# Side-chain changes in a minibinder against a MazF family toxin

The target is the MazF family toxin component of a toxin-antitoxin system from Bacteroidota.

Target sequence: MKCRQGDIIEINFHFPDVGFKPHFAIVVSNDELQEIEGYIYVVLISSKQHNPEYSYTLTKEMTSYNFDKQSYVKCQILELSTSRDIIKRVGSIKRTYLLEIQQKIIQSIF

Starting binder sequence: EVEEEKADIAAELAGKSPAERARYDRLKKENEEFLEEKAKQVQARLRELQAAVASGSSGGAAEQLQENKELIKLYELFVKYFPGPEVPDQ

Computed backbone of the complex, before any changes:
């Protein structure tokens, strides 16, 4: 399944000791990576805020998808995935907020 | 595909006020500058670690060198694969 930068997807994510489980994520990499390499970089979305220093709080105006609970982007959890692991696309985030998330990712990793 | 991505970005930006467009442009530039500054820090650290390894220093310099090389690869990926295409002003 193909996706676009800024898409909110449900992806089969590999958790250590548990295996693959469905999880919401945002595609932060551009379409060129997927076109050339067949990969995407994603950041996970969670309803739990264990590490507030690395969290980006989602609000309704940012996305076209209504989460059931207050949700956070875990900017310290950047994962390389393939389009084969995508279960479905549920919406997208607006470009300005995607840029803020990318900035938070860079700050969280470096 | 690049042309489709440009069209998508242009369509989203076309619906924004001048203030919202200015915020988008500022954030895009800030991200580019932030990555450049971090790249300088990581490259300077690389040089320090290479010198420490060459001099036979202990204290995990070789492990830190390998970690720093991984950060350089990540920086290069961010530079190439985070930005969307350039979209002209309206």
């Amino acid at each position: 399944m193909k996706c676009r930068q800024g898409d909110i997807i449900e992806i089969n994510f590999h958790f250590p000791d548990v295996g693959f489980k469905p999880h919401f994520a945002i595609v932060v990499s551009n379409d060129e990576l997927q076109e050339i390499e067949g990969y995407i970089y994603v950041v996970l979305i969670s309803s739990k805020q264990h590490n507030p220093e690395y969290s980006y709080t989602l609000t309704k105006e940012m996305t076209s998808y209504n989460f059931d609970k207050q949700s956070y982007v875990k900017c310290q959890i950047l994962e390389l995935s393939t389009s084969r692991d995508i279960i479905k696309r549920v919406g997208s985030i607006k470009r300005t907020y995607l840029l803020e998330i990318q900035q938070k990712i860079i700050q969280s990793i470096f | 595909e690049v042309e489709e991505e440009k069209a998508d970005i242009a369509a989203e930006l076309a619906g924004k006020s001048p203030a919202e467009r200015a915020r988008y442009d500022r954030l895009k530039k800030e991200n580019e500058e932030f990555l450049e500054e971090k790249a300088k820090q990581v490259q300077a650290r690389l040089r320090e670690l290479q010198a420490a390894v060459a001099s036979g220093s202990s204290g995990g310099a070789a492990e830190q060198l390998q970690e720093n090389k991984e950060l350089i690869k990540l920086y290069e990926l961010f530079v190439k694969y985070f930005p969307g295409p350039e979209v002209p002003d309206q």

All structures and binding outcomes here are computed predictions, with no affinity measurements behind them.

## Variant 1: leucine in place of Phe34

Phe34, in the binder's second helix, lies against the target's helical residues Ile106 and Gln107. With leucine here, predicted binding is improved over the starting design, and this variant becomes the baseline.

Leucine keeps both partners, suggesting that a smaller nonpolar side chain is enough. Elsewhere in the binder, Glu30 gains a hydrogen bond to target Gln103, while Phe82 loses contact with target Ile106.

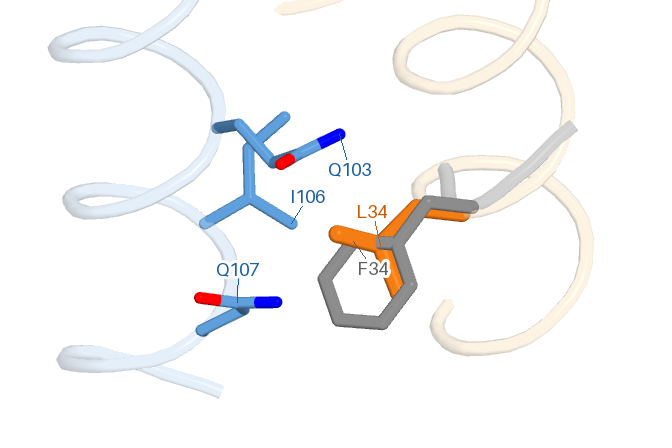
Leucine (orange) in place of binder Phe34 (gray), with target Gln103, Ile106 and Gln107 (blue). Only one of the repeated predictions is pictured each time, with dashes for its possible hydrogen bonds; a bond that most other predictions lack is treated as absent in the text.

## Variant 2: proline in place of Leu77

Leu77, in the binder's third helix, rests on Tyr41 in a target strand. The modelled interface deteriorates sharply, and the baseline stands.

The binder can no longer be placed reliably on the target. Proline lacks a backbone amide hydrogen and restricts backbone geometry, so it probably disrupts the helix.

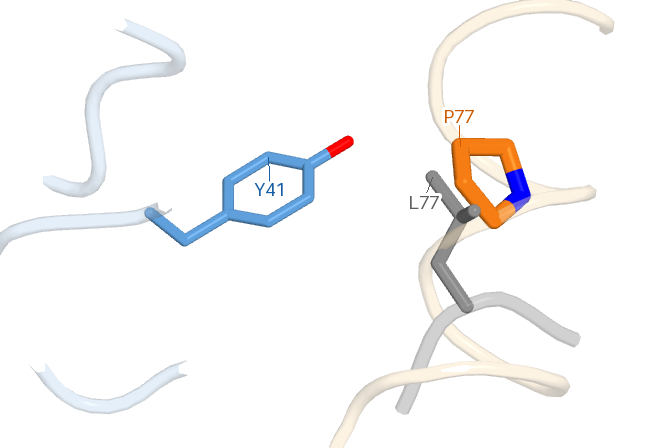
Proline in place of binder Leu77, with target Tyr41.

## Variant 3: asparagine in place of Phe78

From the third helix, binder Phe78 reaches a hydrophobic patch formed by the target's Leu78, Ile105, Ile106 and Phe110. Predicted binding is greatly reduced, and the mutation is dropped.

Asparagine only grazes target Leu78. Its polar amide is probably a poor match for these side chains, which offer no hydrogen bonds to replace those it makes with water.

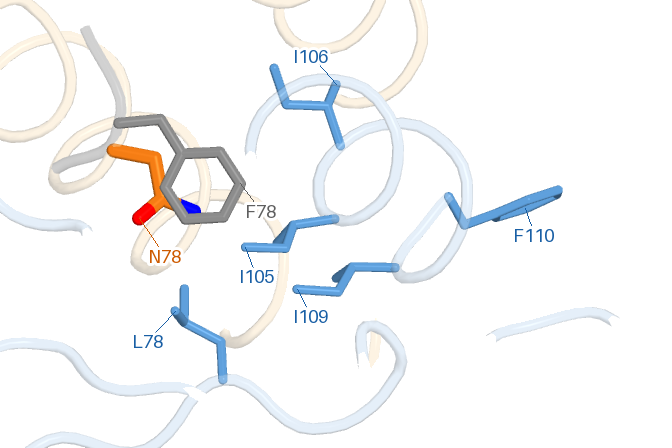
Asparagine in place of binder Phe78, with target Leu78, Ile105, Ile106, Ile109 and Phe110.

## Variant 4: aspartate in place of Ile9

Ile9, in the binder's first helix, leans against target Arg95. Predicted binding is essentially unchanged, so isoleucine stays.

Aspartate forms a salt bridge with target Arg4 instead. The new ion pair may roughly compensate for the lost packing.

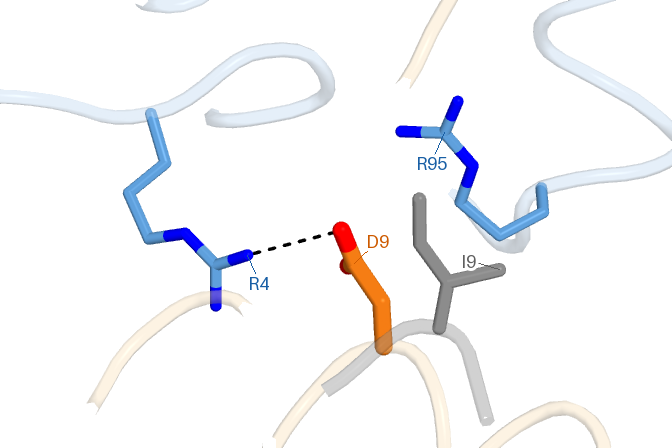
Aspartate in place of binder Ile9, with target Arg4 and Arg95.

## Variant 5: aspartate in place of Glu4

Binder Glu4, also in the first helix, forms a salt bridge with Arg4 in a target loop. The mutation leaves predicted binding about the same and is not kept.

Aspartate has the same charge but less reach, and makes no consistent contact with the target. This salt bridge therefore seems to contribute little.

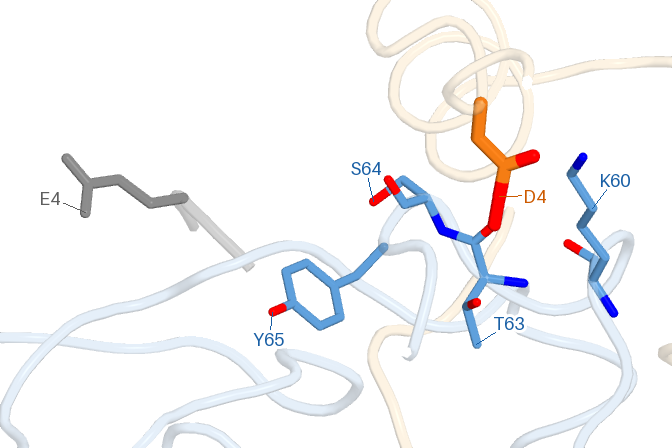
Aspartate in place of binder Glu4, with the old binder superimposed on the new pose and target Lys60, Thr63, Ser64 and Tyr65 drawn.

## Variant 6: histidine in place of Tyr75

Tyr75, in the binder's third helix, touches Phe110, the target's last residue. The modelled interface improves, and histidine joins Leu34 in the baseline.

Histidine meets the same phenylalanine. Its smaller ring may fit more comfortably, but the contacts alone do not explain the gain.

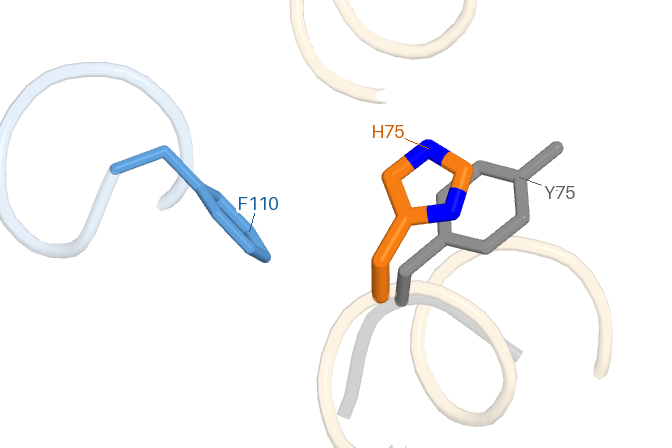
Histidine in place of binder Tyr75, with target Phe110.

## Variant 7: aspartate in place of Glu4, with His75 present

In the current baseline, Glu4 of the binder's first helix only brushes target Arg4. Predicted binding is practically unchanged by the mutation, and glutamate remains.

This time aspartate does form a salt bridge with target Arg4. Since neither losing nor gaining the pair shifts the outcome, it is probably peripheral.

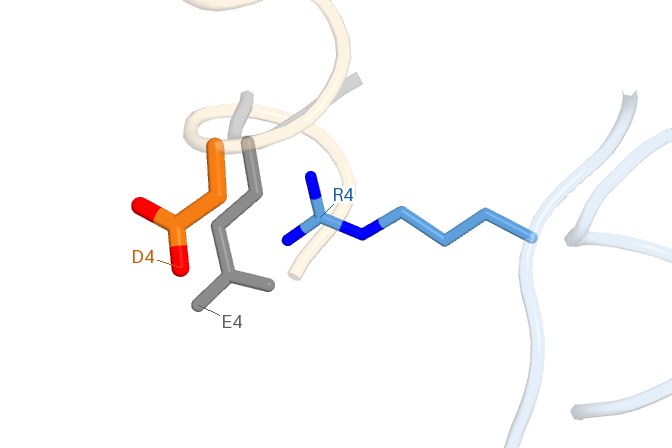
Aspartate in place of binder Glu4, with target Arg4.

## Variant 8: glutamate in place of Arg23

Arg23, in the binder's second helix, contacts target Thr96 and forms a salt bridge with target Glu100. Reversing its charge makes little difference to predicted binding, and the baseline keeps arginine.

The new glutamate sits near Glu100, where repulsion would be expected. Water may screen the charges, or the flexible side chains may adjust at little cost.

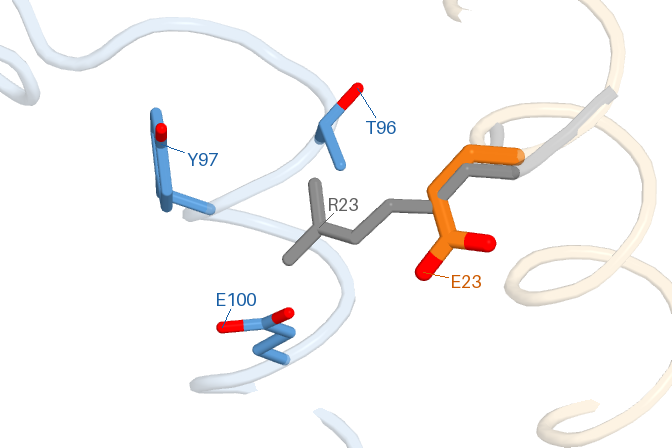
Glutamate in place of binder Arg23, with target Thr96, Tyr97 and Glu100.

## Variant 9: tyrosine in place of Leu27

One turn further along that helix, binder Leu27 nestles against target Leu99 and Glu100. Predicted binding is reduced, so leucine is retained.

Tyrosine keeps both contacts and also reaches target Gln103, while binder Arg23 loses its packing against target Thr96. The bulkier ring may disturb the fit between the helices, even though it touches more of the target.

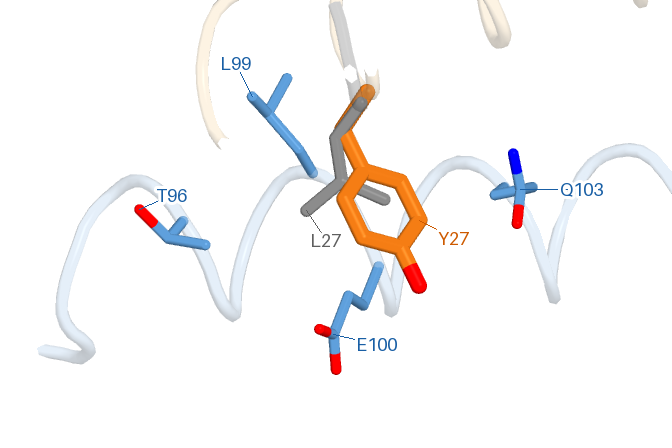
Tyrosine in place of binder Leu27, with target Thr96, Leu99, Glu100 and Gln103.

## Variant 10: lysine in place of Leu34

Leu34, in the binder's second helix, now rests on target Ile106. With lysine the modelled interface deteriorates, and the mutation is discarded.

Lysine lies against target Gln103 and no longer covers Ile106. Both phenylalanine and leucine reach that isoleucine, so the likely cost is the exchange of a hydrophobic contact for a charge with no evident partner.

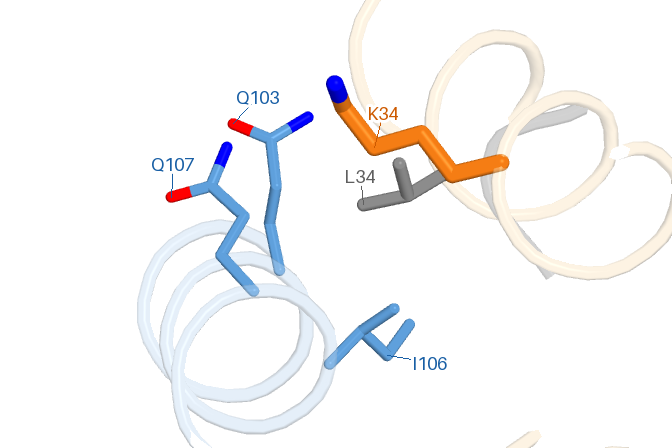
Lysine in place of binder Leu34, with target Gln103, Ile106 and Gln107.

## Variant 11: leucine in place of Phe82

Phe82 ends the binder's third helix. It contacts target Val28, Gln102 and Ile105, and its backbone forms hydrogen bonds with target Gln5 and Gln102. Predicted binding holds about level, and phenylalanine stays.

Leucine preserves the backbone bonds but packs only against Val28, while binder Leu74 gains contact with target Phe110. The retained bonds and the added contact may cushion the loss of the ring.

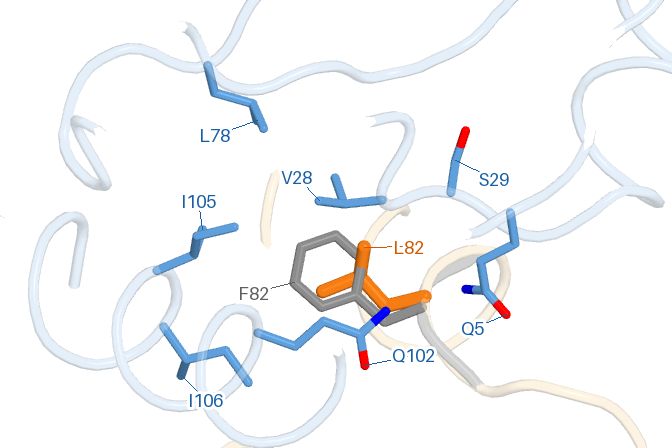
Leucine in place of binder Phe82, with target residues including Gln5, Val28, Gln102 and Ile105.

## Variant 12: glycine in place of Glu1

Glu1, in the binder's N-terminal loop, touches target Lys2 and Glu35, forming a salt bridge with the former while facing the latter's negative charge. Predicted binding is improved, and glycine enters the baseline.

Glycine makes only glancing contact with target Arg4, Asp31 and Glu35. Binder Glu5, however, now settles against target Asn30 and Asp31 and forms a hydrogen bond to the Asp31 backbone. Removing bulk and repulsion may let the first helix seat better, outweighing the lost salt bridge.

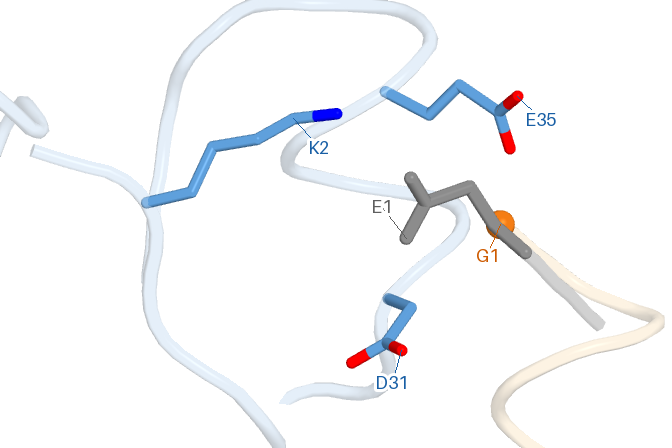
Glycine in place of binder Glu1, with target Lys2, Asp31 and Glu35.

## Variant 13: valine in place of Phe78

In this baseline, Phe78 of the binder's third helix contacts the target's Leu78, Ile105, Ile106, Ile109 and Phe110. The modelled interface improves, and valine is carried forward.

Valine touches only Phe110, but binder Phe82 now reaches target Leu78. Unlike the similarly sized asparagine, valine keeps the site nonpolar, and it may give neighbouring side chains room to settle. Hydrophobic character appears to matter more here than bulk.

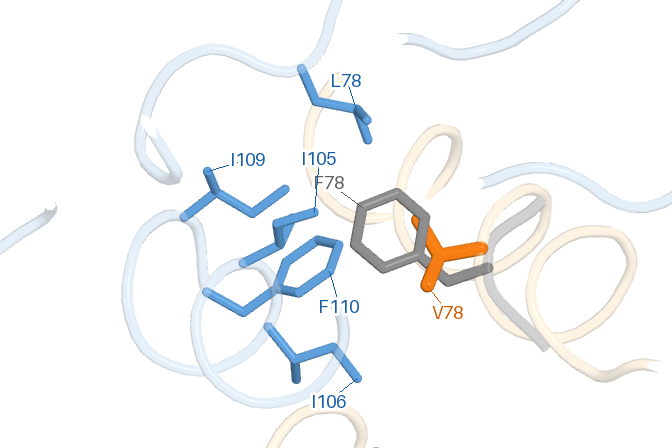
Valine in place of binder Phe78, with target Leu78, Ile105, Ile106, Ile109 and Phe110.

## Variant 14: glutamine in place of Tyr81

Tyr81, in the binder's third helix, lies across target Asn30, Glu32 and Leu33, with its backbone hydrogen-bonded to Asn30. The mutation reduces predicted binding and is set aside.

Glutamine keeps the backbone bonds and the Leu33 contact, and adds a hydrogen bond to the Leu33 backbone, but no longer packs against Asn30 or Glu32. Elsewhere, binder Glu12 gains contact with target Lys94, and binder Leu74 parts from target Tyr41. The added hydrogen bond apparently cannot replace the ring's broad surface.

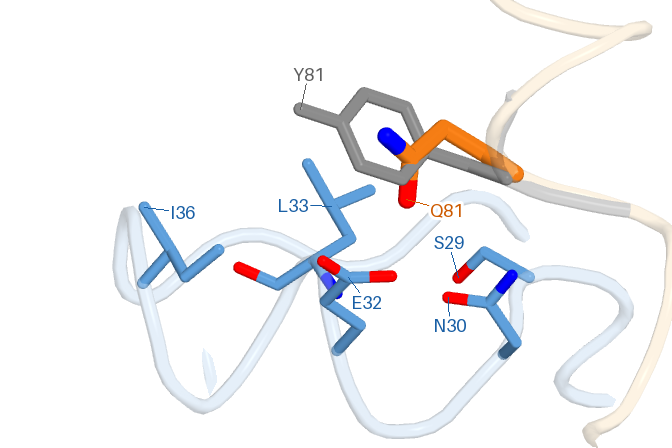
Glutamine in place of binder Tyr81, with target Ser29, Asn30, Glu32, Leu33 and Ile36.

## Variant 15: leucine in place of Phe82, with Val78 present

At the end of the third helix, binder Phe82 now contacts target Val28, Leu78, Gln102, Ile105 and Ile106, with backbone hydrogen bonds to Gln5 and Gln102. Predicted binding is nearly unchanged, so the baseline stands.

Leucine keeps those bonds and touches Val28 and Gln102. Binder Leu74 and Tyr81 lose their packing against target Tyr41 and Asn30, respectively. Tolerance of leucine in both backgrounds suggests that the aromatic ring is dispensable while the backbone bonds and some nonpolar contact persist.

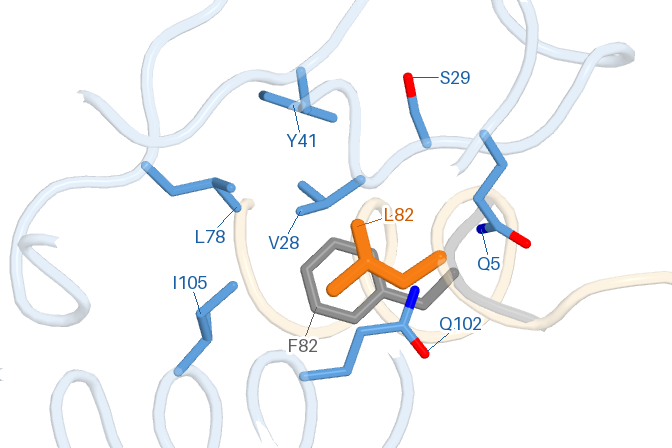
Leucine in place of binder Phe82, with target residues including Gln5, Val28, Tyr41, Leu78 and Gln102.

## Variant 16: serine in place of Gly84

Gly84, in the loop after the binder's third helix, makes marginal contact with target Gln5. No appreciable change in predicted binding follows, and glycine is kept.

Serine's contact with Gln5 is just as faint, so its hydroxyl seems to find no useful partner.

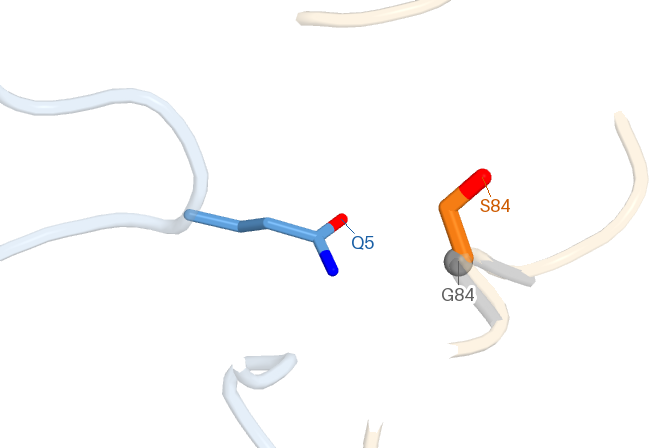
Serine in place of binder Gly84, with target Gln5.

## Variant 17: histidine in place of Asn31

Asn31, in the binder's second helix, sits against target Gln103 and forms hydrogen bonds with it and with the backbone of target Leu99. The modelled interface deteriorates severely, and asparagine stays.

No dependable arrangement of the complex emerges, so new contacts cannot be assigned. Histidine can form hydrogen bonds too, but its larger ring probably cannot reproduce the geometry of the compact amide.

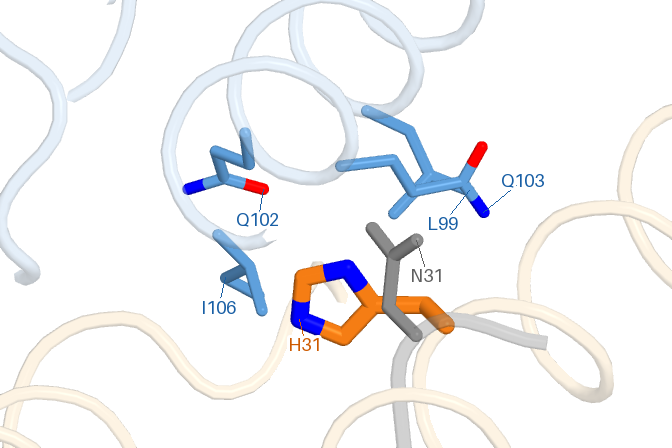
Histidine in place of binder Asn31, with target Leu99, Gln102, Gln103 and Ile106.

## The best design

Variant 13 ranks highest, with predicted binding greatly improved over the start and a confidently modelled interface. It carries glycine in place of Glu1, leucine in place of Phe34, histidine in place of Tyr75 and valine in place of Phe78.

Final binder sequence: GVEEEKADIAAELAGKSPAERARYDRLKKENEELLEEKAKQVQARLRELQAAVASGSSGGAAEQLQENKELIKLHELVVKYFPGPEVPDQ

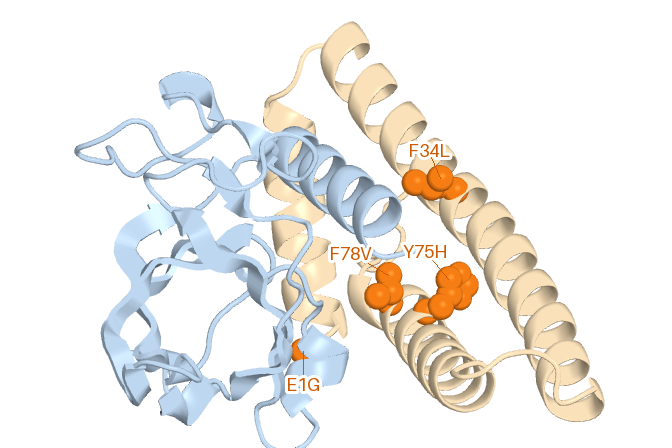
The whole final complex, with the target pale blue, the binder pale orange and the side chains that differ from the start as orange spheres.

## What this target wants from a binder

The predictions favor compact side chains against the target's hydrophobic C-terminal region: binder Leu34 on target Ile106, and binder His75 and Val78 on target Phe110. Positions 34 and 78 fare best when nonpolar, and neither needs an aromatic ring. Against target Leu99 and Glu100, leucine is preferred to tyrosine at binder position 27.

They also favor keeping binder Asn31 for its hydrogen bonds to target Leu99 and Gln103, the helix-compatible Leu77 against target Tyr41, and the ring of Tyr81 across target Asn30, Glu32 and Leu33. The backbone of binder residues 80 to 83 supplies hydrogen bonds to target Gln5, Asn30 and Gln102, with either phenylalanine or leucine acceptable at position 82. At the binder's N-terminus, glycine is preferred to glutamate, while the mutations tried at positions 4, 9, 23 and 84 matter little.

In the binder, the predictions weigh most heavily against histidine at 31, proline at 77 and asparagine at 78. They also disfavor tyrosine at 27, lysine at 34 and glutamine at 81.